The target was a PadR N-terminal domain-containing transcription regulator. Its binding site was a mostly helical surface, with aliphatic and aromatic side chains interspersed with charged ones.

Target sequence: MKKRKTNEKIEEEIKISERWIRSFTELYALLFFKANPDSSGYDICKFVESEYGFKISYSRIYPLLNELERKGIISVKEDTSKYPPKRVYRLTSRGIKKINQYRDVFLRFLEEI

Starting minibinder, 77 residues: MTLEEKTERALRKLREALKILDKAEKAYEDGVKNPDVPEDDKELYRLIIKLIKTMKKATRFFIGATKALAKYIEENN

The binder's second helix ran past target I10, E13 and I14, crossed I21, F24 and Y28, and ended near R103 and F106. Its first helix covered the target's C-terminal stretch, F109 to I113. All structures were computed rather than measured, so every effect on binding is a prediction.

## Trial 1: F62Q/E74L

With F62Q/E74L in place, predicted binding rose, and this variant became the parent sequence. Binder F62, in the second helix, had rested against target F24 and F109; glutamine kept only F24. Position 74 made no lasting target contact with either side chain. The contacts did not explain the gain, and this trial could not separate the two replacements.

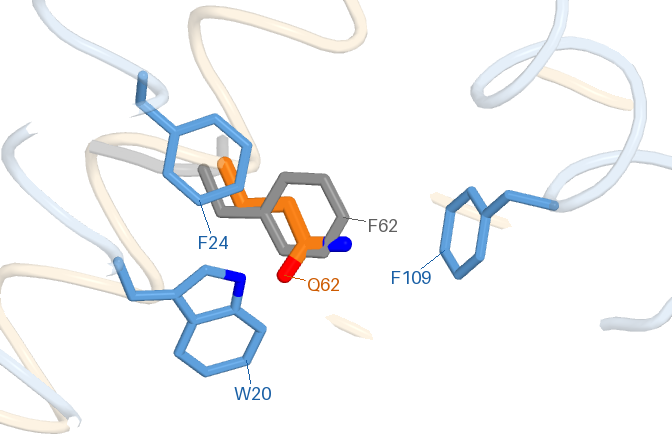
F62Q beside target W20, F24 and F109, with the old side chain gray, the new one orange and target residues blue. Dashes in these pictures mark polar contacts in a single prediction; the description keeps to bonds found in a majority of the models.

## Trial 2: K57N

When K57N was modeled, the complex was destabilized. Binder K57 lay against target I21, close to the like charge of target R60. Asparagine removed that charge and still reached I21, but binder A58 lost contact with target W20. The long lysine side chain may have contributed more through packing or helix stability than it cost in repulsion.

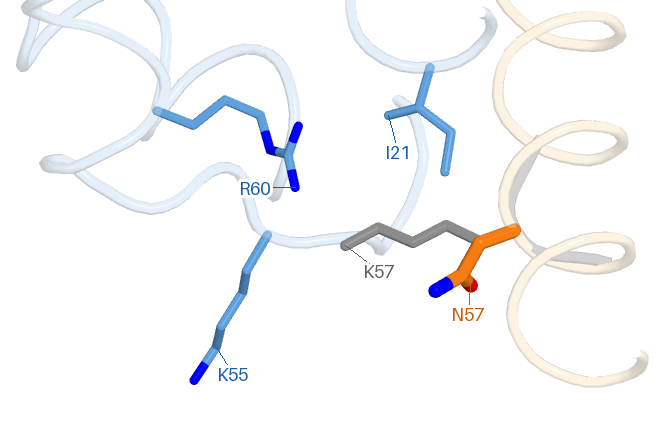
K57N with target I21, K55 and R60.

## Trial 3: L51N/I73T

Predicted affinity improved after L51N/I73T, and both replacements entered the parent sequence. Binder L51 had touched target I10, E13 and I14. Asparagine retained both isoleucines and hydrogen-bonded to E13, plausibly a better match for that carboxylate. Near the end of the same helix, T73 kept target R103 but gave up F106 and L107. Neither replacement could be credited alone.

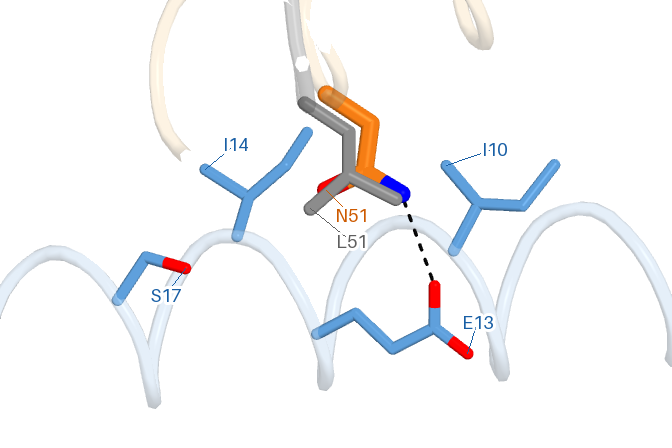
L51N among target I10, E13, I14 and S17.

## Trial 4: L47K/A65E

Computed binding by the L47K/A65E variant trailed far behind that of the parent sequence. Binder L47 had nestled against target N7, I10 and E11, which lysine only grazed. E65 kept alanine's contacts with target F24 and Y28 and added L27, placing a carboxylate in hydrophobic surroundings. Lost packing, a buried charge or both could have been responsible.

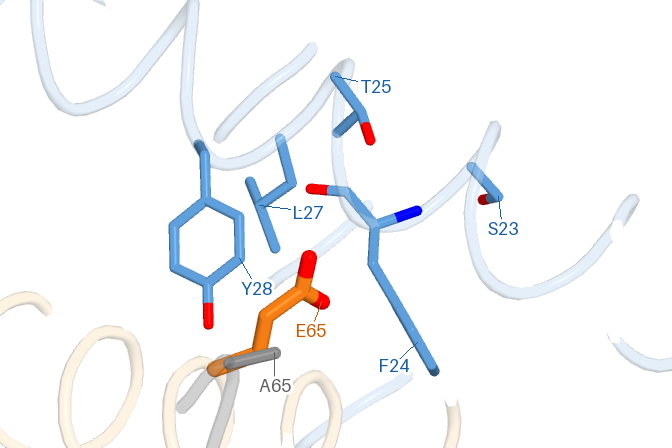
A65E with target S23, F24, T25, L27 and Y28.

## Trial 5: N51T

For N51T, the predicted consequence was worse binding. Threonine held on to target I14 but lost I10 and the hydrogen bond to E13, while binder L47 parted from target E11. Polarity alone seemed insufficient here: the asparagine amide probably had a reach that the short, branched threonine lacked.

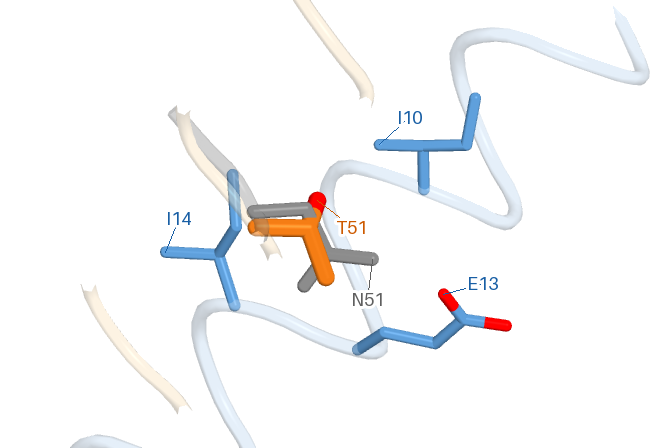
N51T beside target I10, E13 and I14.

## Trial 6: N77Q

The N77Q variant was predicted to bind about as well as the parent sequence and was not kept. Neither amide engaged the target consistently from the binder's C-terminal loop. A new contact elsewhere, between binder I48 and target I10, brought no evident benefit.

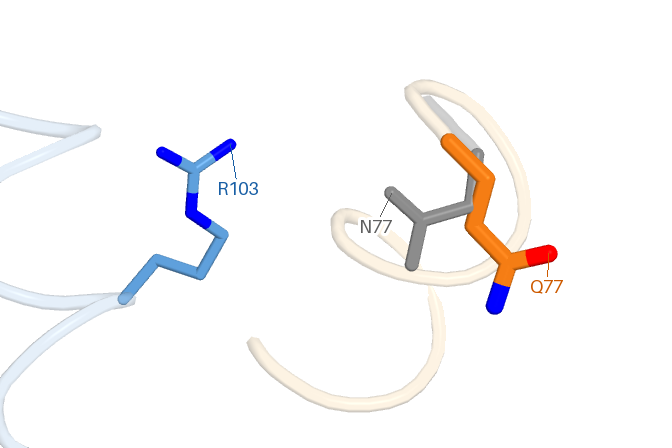
N77Q shown with target R103.

## Trial 7: K50H/A58V

With K50H/A58V in place, predicted binding fell sharply. Histidine preserved the contact of binder K50 with target I14. Binder A58 had touched target I21, and valine also reached S17 and W20, while binder T54 lost target I14. The branched side chain may have crowded closely spaced helices, although a cost from histidine could not be excluded.

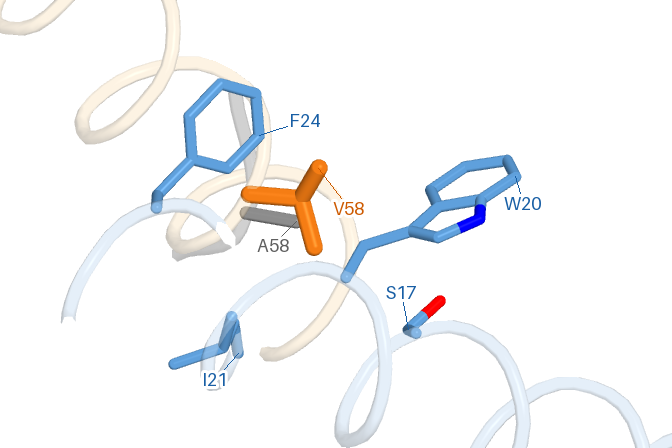
A58V among target S17, W20, I21 and F24.

## Trial 8: N51L/Q62H

When N51L/Q62H was modeled, the complex became less stable. Restoring leucine at binder position 51 exchanged the hydrogen bond to target E13 for simple packing. H62 touched target F109 as well as F24, as the original phenylalanine had. The result was consistent with a useful polar bond to E13, but either replacement could have contributed.

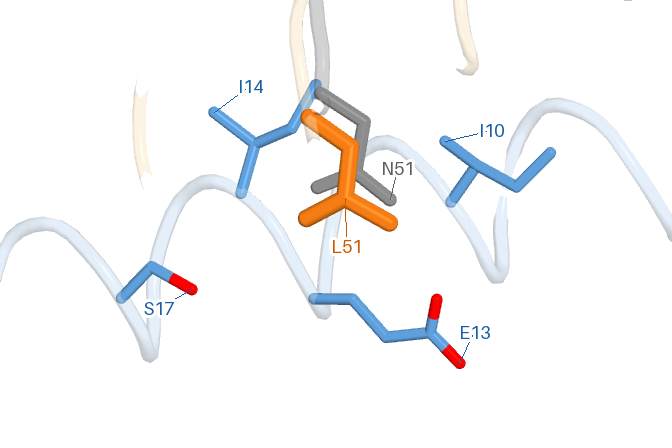
N51L with target I10, E13, I14 and S17.

## Trial 9: L69Y

Computed affinity was reduced after L69Y. Binder L69 sat among target L27, Y102, R103 and F106. Tyrosine kept these neighbors, added L31 and hydrogen-bonded to the target backbone at I99 and R103. The added contacts did not account for the loss; fitting a larger ring or stripping water from its hydroxyl may have outweighed them.

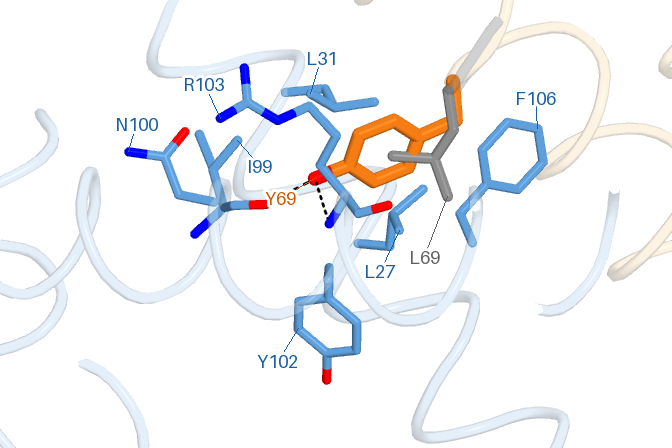
L69Y among target L27, L31, I99, Y102, R103 and F106.

## Trial 10: M55R

For M55R, the computed effect was better binding, and the replacement joined the parent sequence. Binder M55 had only brushed target S17, whereas arginine formed a salt bridge with target E13. Its long, positive side chain apparently gave that carboxylate another partner alongside binder N51. Elsewhere, binder L3 met target F106 and binder A58 met target S17.

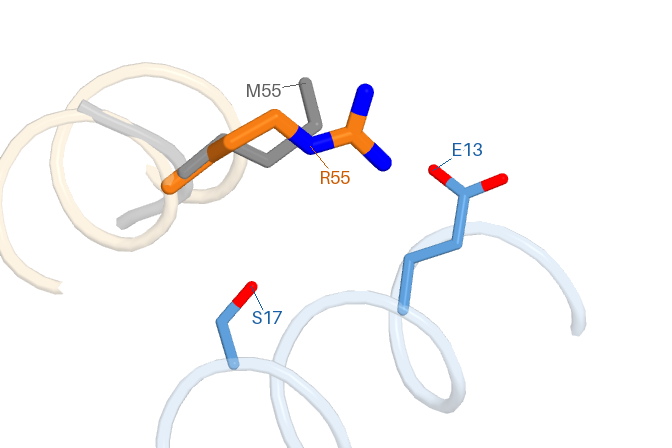
M55R beside target E13 and S17.

## Trial 11: K6Y/F61I

The K6Y/F61I variant was predicted to be a much weaker binder than the parent sequence. In the first helix, Y6 kept target L110 but lost lysine's salt bridge to E111, and binder R9 lost its hydrogen bond to the L110 backbone. In the second, I61 retained target I21, F24 and F54 but lost both packing and a backbone hydrogen bond with Y28. The damage could have come from either helix.

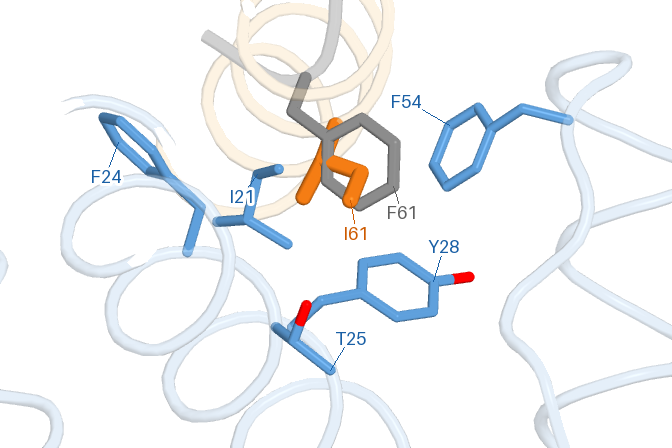
F61I with target I21, F24, T25, Y28 and F54.

## Trial 12: A10L/A65I

With A10L/A65I in place, modeled binding fell. Both larger side chains reached further, binder L10 to target L110 and binder I65 to target L27. However, position 65 lost its backbone hydrogen bond to target Y28, binder R9 its bond to the L110 backbone, and binder K13 its contact with target I113. The alanines may have allowed a closer fit.

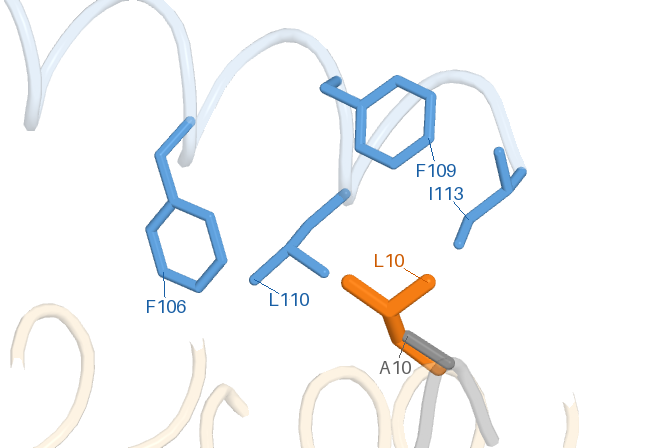
A10L beside target F106, F109, L110 and I113.

## Trial 13: K13Y/R60I

When K13Y/R60I was modeled, the complex was essentially unaffected, and the parent sequence stood. Binder Y13 only skimmed target I113, where lysine had packed. At binder position 60, isoleucine lay against target F54 just as arginine had. Neither positive charge appeared essential, unless opposing effects canceled.

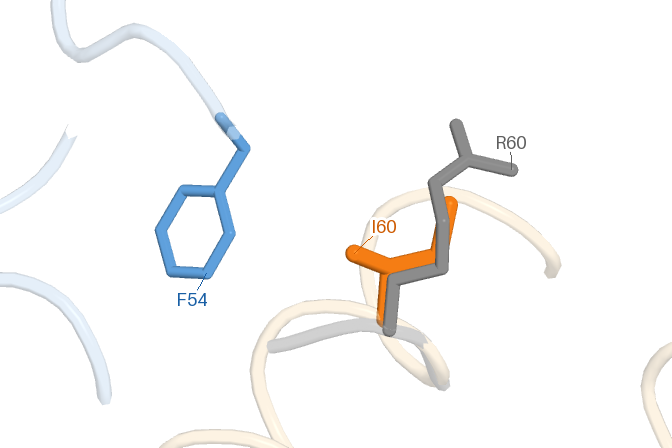
Binder R60I next to target F54.

## Trial 14: R9K/F61L

Predicted affinity was about unchanged after R9K/F61L, and neither replacement was retained. Binder K9 hydrogen-bonded to the target backbone at I113 but no longer at L110. L61 reproduced phenylalanine's contacts with target I21, F24, Y28 and F54, including the backbone hydrogen bond to Y28 that the isoleucine variant had lost. An aromatic ring therefore seemed dispensable.

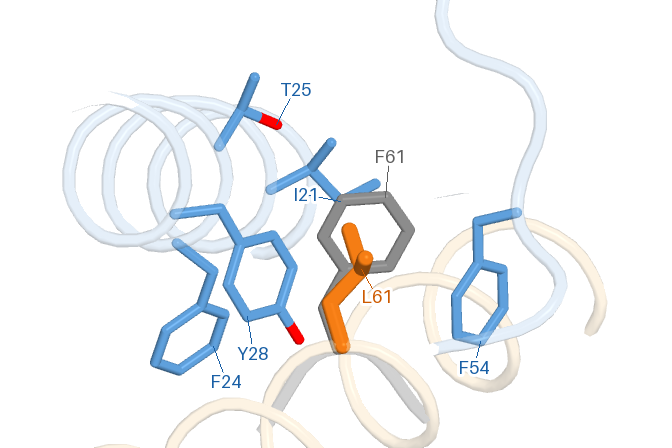
F61L among target I21, F24, T25, Y28 and F54.

## Trial 15: R55T

Modeled binding by the R55T variant trailed that of the parent sequence. The short, neutral threonine lost the salt bridge to target E13 and scarcely reached target S17, which binder A58 also ceased to touch. This supported the inference that arginine had helped through reach and charge.

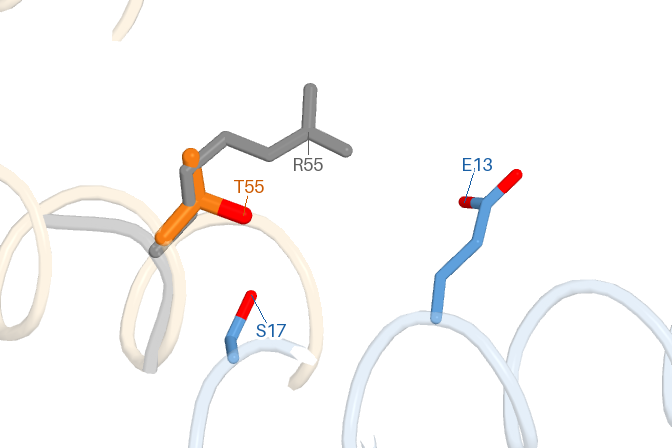
R55T with target E13 and S17.

## Trial 16: Q62F

For Q62F, the predicted result was weaker binding. The restored phenylalanine regained target F109, but binder A10 lost target F109 and I113, and binder L3 lost target F106. A ring at position 62 may have interfered with seating of the first helix. This lone reversion indicated that glutamine was itself favored, at least in this parent sequence.

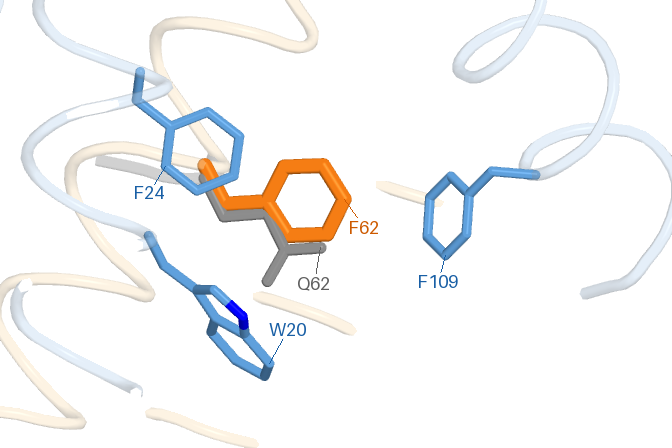
Q62F beside target W20, F24 and F109.

## Trial 17: L47V/L69D

The L47V/L69D variant was computed to be a far weaker binder than the parent sequence. It could not be placed reliably on the target, so its contacts were unknown. Aspartate would have brought a charge to the largely hydrophobic pocket around target L27, Y102 and F106, and valine would have shortened the reach toward target N7, I10 and E11. Either could have contributed.

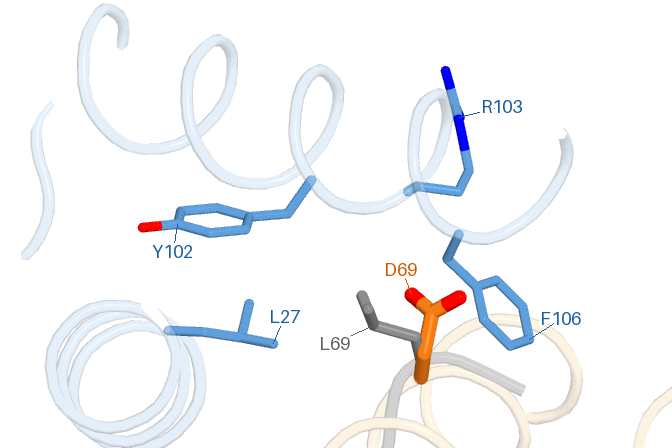
L69D, laid onto the earlier design's pose, with target L27, Y102, R103 and F106.

## Trial 18: A10R/F61L

With A10R/F61L in place, predicted binding stayed level, and the parent sequence was kept. Binder R10 touched target L110 instead of F109 and I113, while binder K13 traded packing against I113 for a hydrogen bond to its backbone. L61 again preserved phenylalanine's contacts. The flexible arginine was apparently accommodated, so position 10 did not strictly require a small residue.

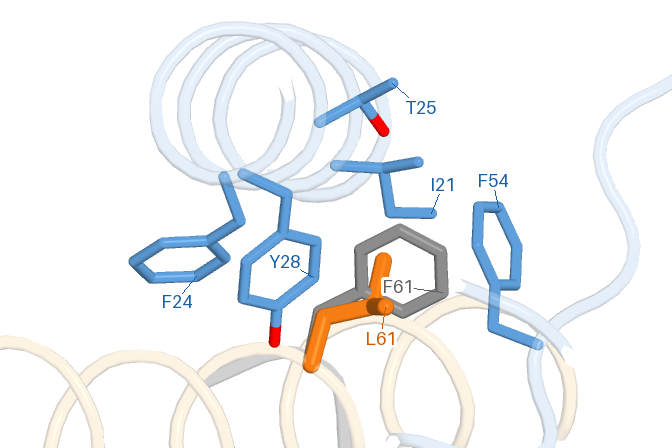
F61L shown with target I21, F24, T25, Y28 and F54.

## The final design

The best design came from trial 10 and carried L51N/M55R/F62Q/I73T/E74L. It was predicted to bind far better than the starting minibinder, with a confidently modeled interface.

Final sequence: MTLEEKTERALRKLREALKILDKAEKAYEDGVKNPDVPEDDKELYRLIIKNIKTRKKATRFQIGATKALAKYTLENN

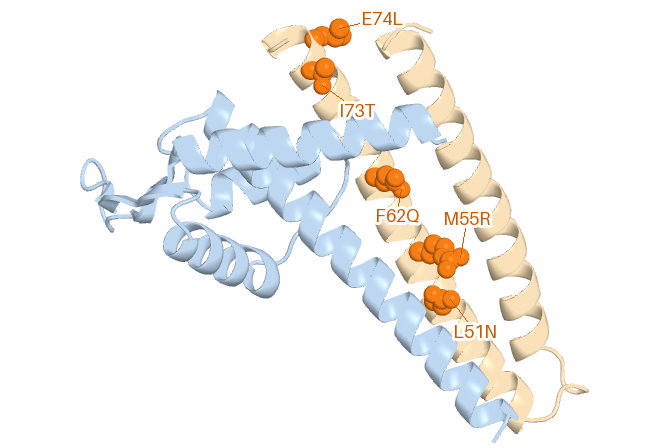
The whole final complex, with the target pale blue, the binder pale orange and side chains that differ from the start as orange spheres.

## What this target wants from a binder

The predictions favored a long helix with hydrophobic anchors and polar partners for target E13. Binder N51 supplied a hydrogen bond to that glutamate and R55 a salt bridge, and threonine substituted for neither. Glutamine was preferred to phenylalanine at binder position 62, and lysine to asparagine at 57. The contributions of T73 and L74 were never isolated.

The modeled anchors were binder L47 against target I10, binder F61 among target I21, F24, Y28 and F54, and binder L69 beside target L27, Y102 and F106. Leucine also appeared adequate at 61. Alanines at binder positions 58 and 65 seemed to permit close packing, and binder K6 tied the first helix to target E111, though the evidence for these three, like that for 47 and 61, came from paired replacements. Binder positions 9, 10, 13, 60 and 77 tolerated some variation.

The predictions disfavored tyrosine at binder position 69 and, less certainly, charge at 65 or 69, added bulk at 58 or 65, isoleucine at 61, and loss of L47 or K6. Several variants gained contacts yet lost predicted affinity, so matching the shape and charge of each patch appeared to matter more than touching more of the target.